Scientist: This site, on a DUF2500 family protein from Lachnospiraceae, combines a greasy helix with loops and strands bearing positive charges. How can one minibinder suit both?

The target is: MTICYIYVSFIISKIKKKEGKIMKLTMNANYLNRESKPGIKDPNKINYTVLFMQGTDTVTLYTTEQVFNNLEIVPPMTECKVSLDYNSQYRSLRLMDVQPIKK

The starting binder is: SVRDALKDIAHSLDEIIDRVDNGELDEEIAKDLMMELLQALMEGLQQVGSGSKADELIQKISEAIQELKKNGPTDVLEQLEDVVESVKDFLDN

Folding the sequences together gives this model.
Amino acid sequence: MTICYIYVSFIISKIKKKEGKIMKLTMNANYLNRESKPGIKDPNKINYTVLFMQGTDTVTLYTTEQVFNNLEIVPPMTECKVSLDYNSQYRSLRLMDVQPIKK
Amino acid sequence: SVRDALKDIAHSLDEIIDRVDNGELDEEIAKDLMMELLQALMEGLQQVGSGSKADELIQKISEAIQELKKNGPTDVLEQLEDVVESVKDFLDN
Repeated sequence: MTICYIYVSFIISKIKKKEGKIMKLTMNANYLNRESKPGIKDPNKINYTVLFMQGTDTVTLYTTEQVFNNLEIVPPMTECKVSLDYNSQYRSLRLMDVQPIKK
Repeated sequence: SVRDALKDIAHSLDEIIDRVDNGELDEEIAKDLMMELLQALMEGLQQVGSGSKADELIQKISEAIQELKKNGPTDVLEQLEDVVESVKDFLDN
């Protein structure tokens, strides 16, 4: 079946486009929680996530080990200035910095 | 060949799983790509397989499609990785 093969080639070509454009974004949000989990494919690669809240809305963001560790001393519900990298091609967000806001 | 296409589909699905697992790919985009690749896997397996192993693998992929529709990409990554490995094993035998 030639249609299956042509369709597959089209899908693969869409996946192989790897260039992304990074936009720098910021927001204020309340820090709630953080988690770390070993990767599914590579257990030695740890994935770090942080949960934030704005009003009743929540978002989970992937981050680096350094940002994850810096949050150890931050109490839950602390308002923070949150710095993000947005990859517009993959529409993905990555947490790059967290600065607690002093009141 | 269909076998070569199946290998390419499995590899692409494996890459998407990794990008979702690492937070490098949006879930809505991932879900669309995963659905397309899983459908293509089933179609390709129907063309090359006429045995019980191919039928079992097709059923496994059908179940993964249903779970992906119900729960989304991040909840089914382990199930999808199992599909990828099962396809690779089928193609090696």

Colleague: Every structure here is computed, and every binding outcome is inferred from those models rather than measured. Each candidate is built on and compared with the reference, the best design so far. Binder residues go by position, while names such as M1 always belong to the target.

Scientist: What about I to R at position 16 and L to F at position 77?

Colleague: The isoleucine has no consistent target partner, and the leucine rests against I40. The candidate comes out behind in the prediction. It cannot be placed reliably, so contacts offer no explanation.

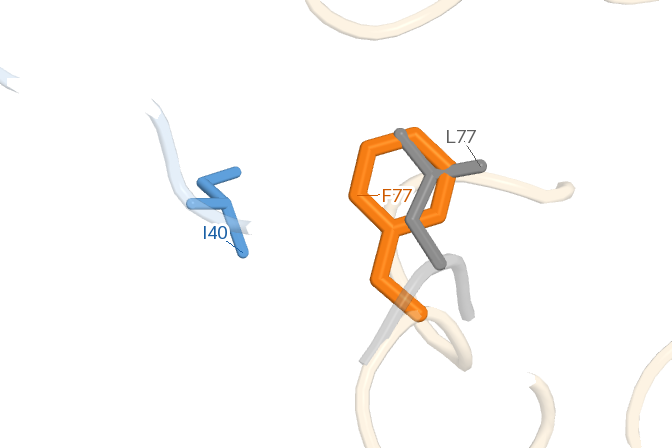
L to F at position 77 is shown with I40, with the old side chain gray, the new orange and target residues blue. Each close-up shows one of several predicted models, with close polar atoms joined by dashes; the text counts only contacts that most of the models share.

Scientist: And N to G at position 22 with E to D at position 81?

Colleague: The asparagine's backbone hydrogen-bonds to R94, and the glutamate touches K41. The pair is predicted to bind better and becomes the reference. Glycine keeps the backbone bond, while aspartate touches I40 and forms a salt bridge with K41, as does the glutamate at position 85. Better charge pairing may explain the gain.

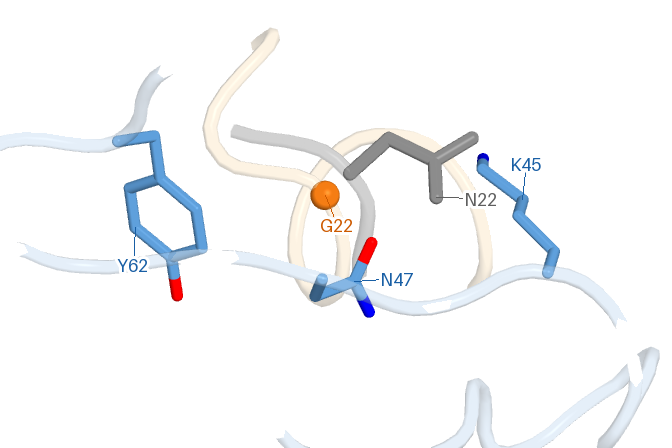
N to G at position 22 is shown with K45, N47 and Y62.

Scientist: How about R to I at position 19 and D to Y at position 21?

Colleague: The arginine lies against Y90. The aspartate hydrogen-bonds to N47 and the I40 backbone, and its own backbone bonds to N47 and Y62. This candidate is predicted to bind worse. No reliable arrangement emerges, so blaming lost hydrogen bonds is only a guess.

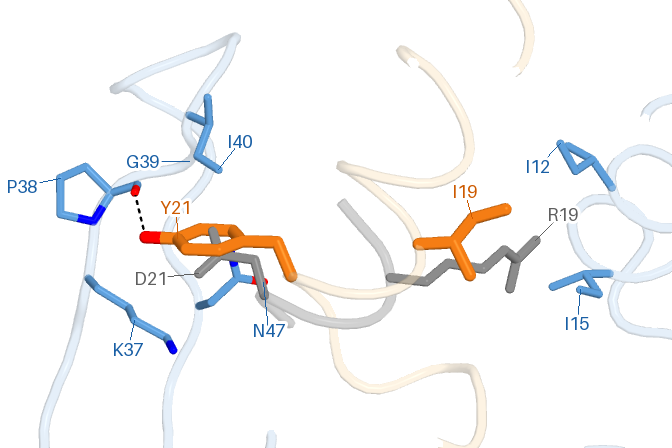
D to Y at position 21 and R to I at position 19 are shown with I15, I40 and N47.

Scientist: Suppose we combine I to A at position 9, R to L at position 19 and L to I at position 25?

Colleague: Position 9 contacts V8, and the other two contact Y90. The combination is expected to enhance affinity and is kept. Alanine only grazes V8, both Y90 contacts persist, and position 18 switches its salt bridge from K45 to K41, though positions 24 and 81 lose theirs. Leucine plausibly suits the aromatic ring without bringing positive charge to a basic target.

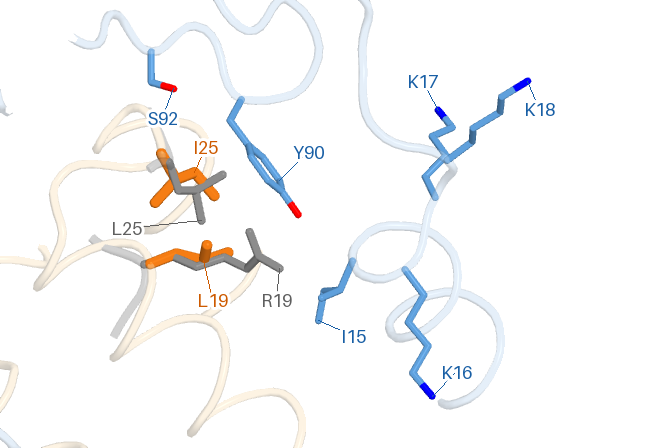
R to L at position 19 and L to I at position 25 are shown with I15, K18 and Y90.

Scientist: What of A to L at position 5, E to D at position 24 and G to V at position 44?

Colleague: The alanine touches Y5 and V8, the glutamate's backbone bonds to S92, and the glycine has no regular partner. The set is predicted to be beneficial and carries forward. Those contacts survive, aspartate adds a salt bridge with R94, and valine brushes V8. The bridge or fuller hydrophobic packing could be responsible.

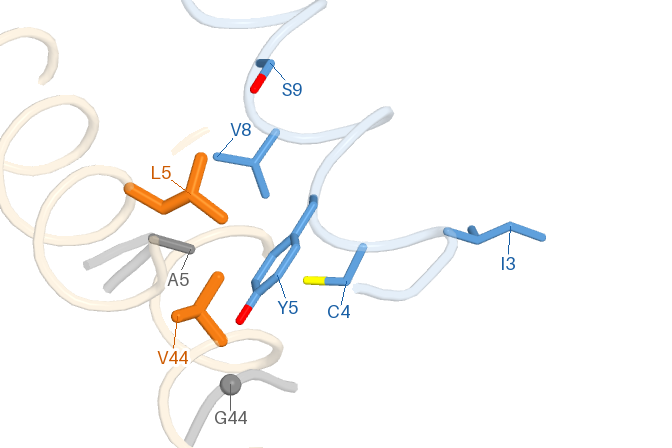
A to L at position 5 and G to V at position 44 are shown with Y5 and V8.

Scientist: And D to Y at both positions 18 and 21?

Colleague: The first aspartate pairs with K41, and the second hydrogen-bonds to the I40 and K41 backbone. This candidate is predicted to bind more weakly. Both tyrosines touch the loop, but those polar bonds disappear, and positions 77 and 78 lose I40. Bulky rings apparently cannot replace compact carboxylates here.

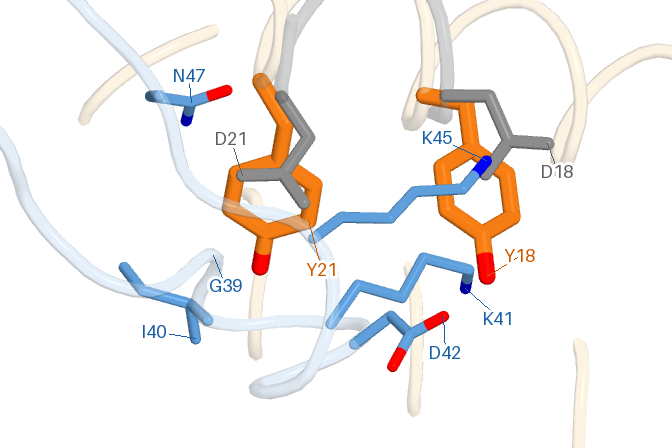
D to Y at positions 18 and 21 is shown with I40, K41 and N47.

Scientist: What happens with S to E at position 12 and I to V at position 29?

Colleague: The serine skims I12, I15 and K16, while the isoleucine meets Y90 and R91. The pair comes out ahead in the prediction, giving a new reference. Glutamate settles against I15 and K16, valine keeps R91, and position 8 gains a salt bridge with K16. Closer engagement of the target helix probably helps.

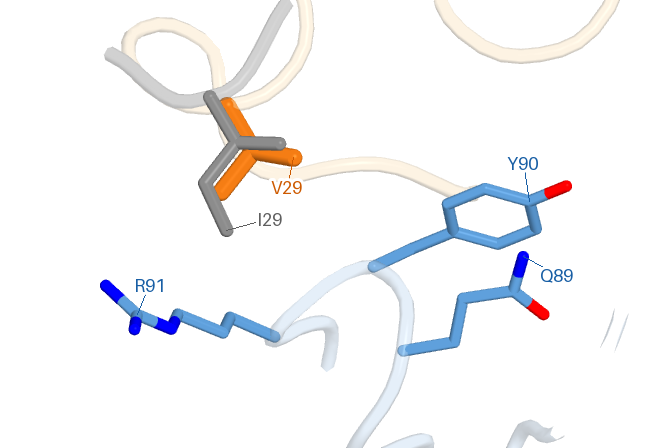
I to V at position 29 is shown with Q89, Y90 and R91.

Scientist: How about A to P at position 9, E to M at position 12 and D to N at position 21?

Colleague: The alanine contacts I12, the glutamate meets I15 and K16, and the aspartate bonds to the backbone from I40 through D42. The candidate is predicted to bind far worse, with no trustworthy placement. Proline may disrupt the binder's first helix, and two negative charges vanish, but these effects cannot be separated.

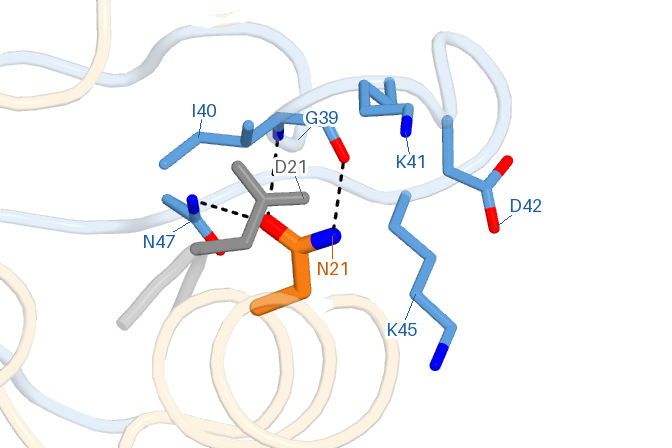
D to N at position 21 is shown with I40, K41 and D42.

Scientist: And L to V at position 19 with L to I at position 33?

Colleague: These leucines lean on Y90 and I15, respectively. The mutations are expected to reduce affinity. Both contacts remain, leaving the result unexplained, although beta-branched residues generally suit helices less well than leucine.

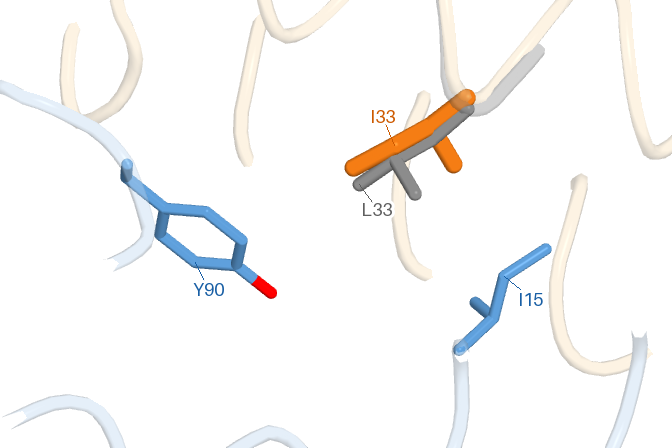
L to I at position 33 is shown with I15 and Y90.

Scientist: What does I to A at position 17 do alone?

Colleague: The isoleucine sits against K41. The candidate is predicted to bind more tightly and becomes the reference. Alanine keeps that contact, so the cause is unclear. Perhaps it leaves the lysine more room among the binder's acids.

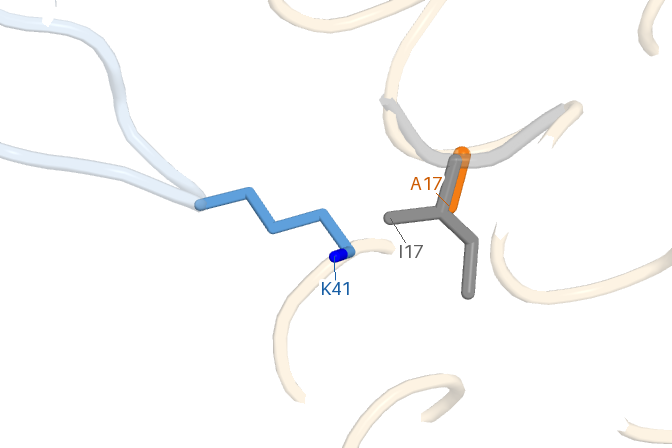
I to A at position 17 is shown with K41.

Scientist: What about D to E at position 8, G to D at position 23 and E to D at position 36?

Colleague: Position 8 forms a salt bridge with K16, the glycine grazes Y62, S92 and L93, and position 36 skims I11 and I15. The set is predicted to be deleterious. The new residues contact I12, Y62 and I11, respectively, but the bridge goes. Losing it, or the loop's flexible glycine, may outweigh the added packing.

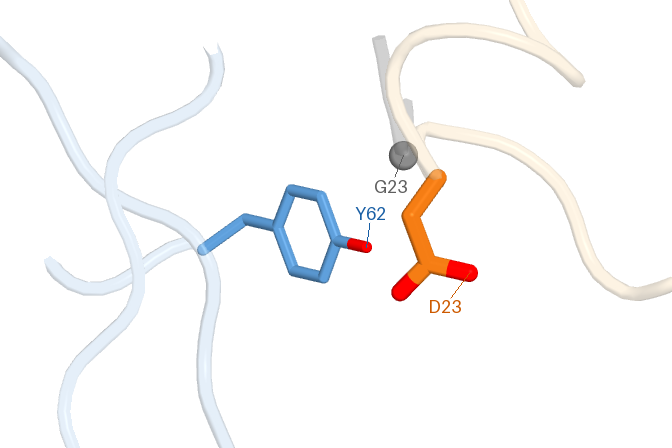
G to D at position 23 is shown with Y62.

Scientist: And D to N at position 26?

Colleague: The aspartate touches R91 and shares a backbone-to-backbone hydrogen bond with Y90. The mutation is predicted to be neutral, so the reference stands. Asparagine keeps both interactions, suggesting that the charge is dispensable.

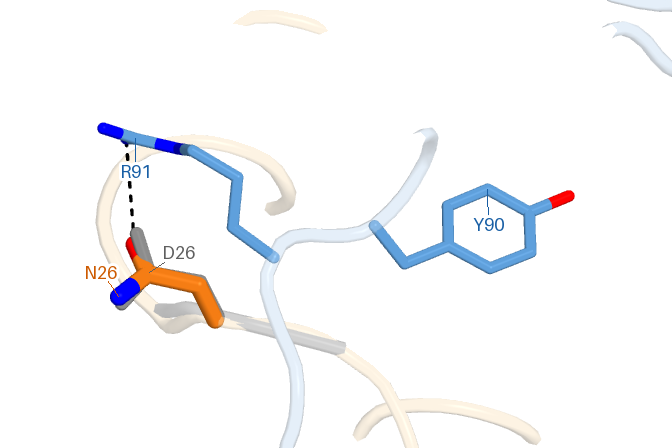
D to N at position 26 is shown with Y90 and R91.

Scientist: How do D to Q at position 21 and E to R at position 36 fare?

Colleague: The aspartate bonds to the I40, K41 and D42 backbone, while the glutamate brushes I11 and I15. In the prediction, this pair comes out behind. Glutamine loses I40 and arginine stays peripheral, though position 26 gains a salt bridge with R91. A poorer loop fit or the more positive charge could be the cost.

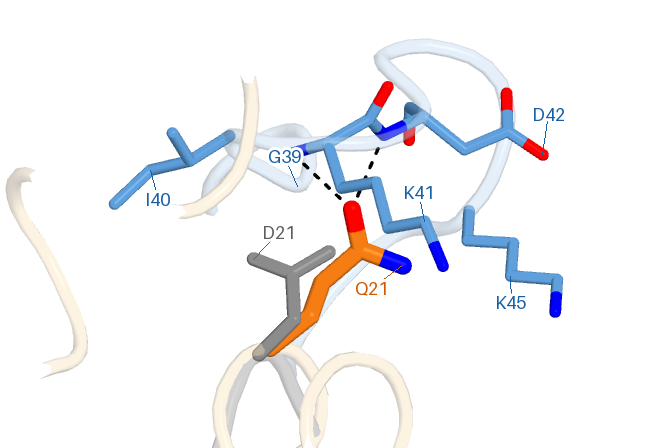
D to Q at position 21 is shown with I40, K41 and D42.

Scientist: What of E to D at position 12 with D to S at position 14?

Colleague: The glutamate touches K16 and pairs with K18, and the aspartate pairs with K41. The candidate is predicted to bind more weakly. Position 12 now scarcely reaches I12 and K16, while serine hydrogen-bonds to K41. Losing both salt bridges is the likely penalty.

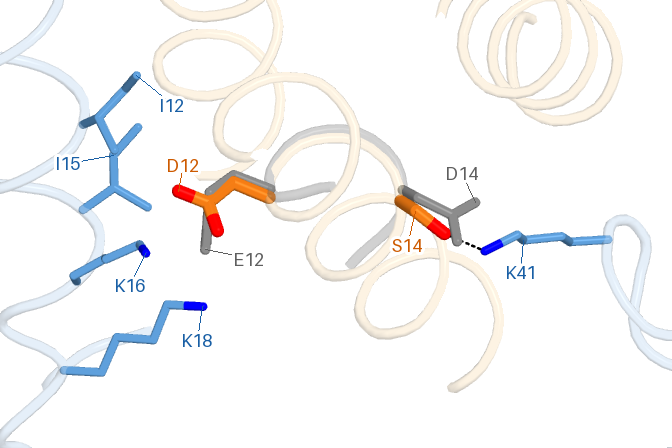
E to D at position 12 and D to S at position 14 are shown with K16, K18 and K41.

Scientist: And A to I at position 9 with D to Y at position 26?

Colleague: The alanine meets I12, and the aspartate meets Y90 and R91. These mutations are expected to reduce affinity. Tyrosine preserves its position's contacts and isoleucine adds V8, but position 1 loses its bond to Y5 and position 5 loses S9. Extra bulk may shift the binder's first helix.

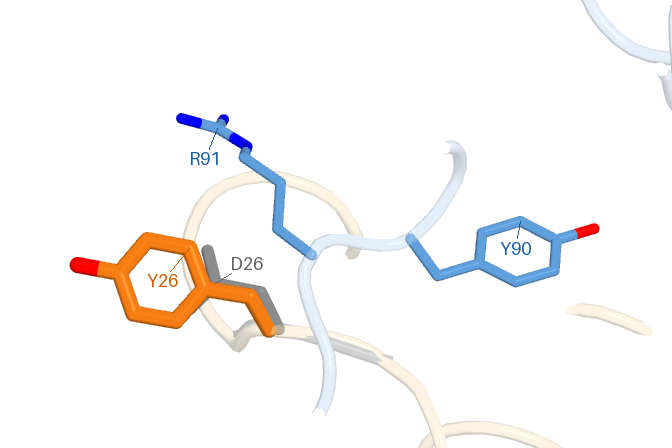
D to Y at position 26 is shown with Y90 and R91.

Scientist: What about E to A at position 36 and E to I at position 43?

Colleague: The first glutamate grazes I11 and I15, the second C4 and V8. The pair is predicted to bind better and is kept. Contacts stay light, with isoleucine also brushing Y7, while position 1 loses its bond to Y5 and position 15 its bridge to K18. Contacts explain little, but removing charges beside a hydrophobic surface may help.

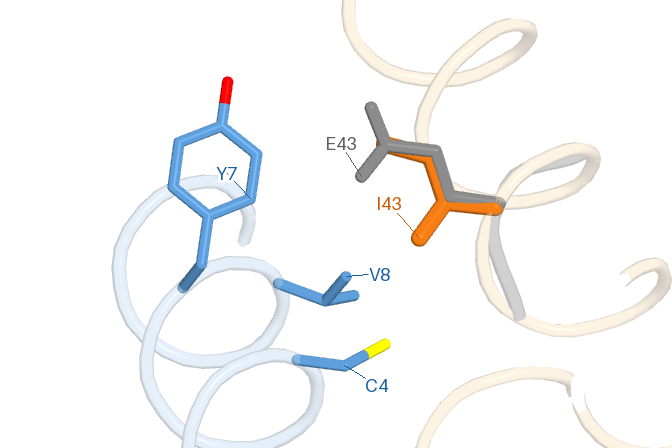
E to I at position 43 is shown with C4, Y7 and V8.

Scientist: Which design is best overall?

Colleague: That last candidate, which is predicted to bind far better than the start and has a confidently modelled interface: SVRDLLKDAAHELDEIADLVDGGDIDEEVAKDLMMALLQALMIVLQQVGSGSKADELIQKISEAIQELKKNGPTDVLEQLDDVVESVKDFLDN

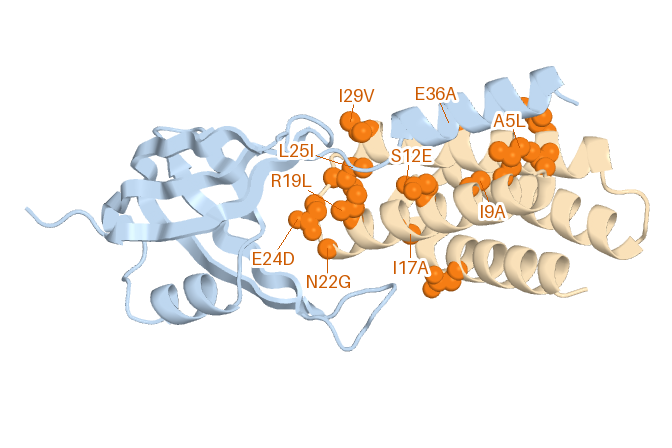
The final complex shows the target in pale blue and the binder in pale orange, with side chains that differ from the start as orange spheres.

Scientist: So what does this target want from a binder?

Colleague: The predictions favor acids facing its basic residues: aspartates at positions 14, 18 and 81 around K41, aspartate at position 24 for R94, and glutamate at position 12 for K16. They favor a small alanine at position 17, and aspartate at position 21 against the loop backbone. Positions 22, 24 and 26 add backbone hydrogen bonds.

Elsewhere they favor nonpolar side chains: leucine at position 19 and isoleucine at position 25 on Y90, then leucines at positions 5 and 33, alanines at positions 9 and 36, isoleucine at position 43 and valine at position 44 along the target helix.

They disfavor replacing the aspartate at position 21, shortening the acid at position 12, and putting proline or bulk at position 9. Most mutations come in groups, however, so these individual preferences remain inferences.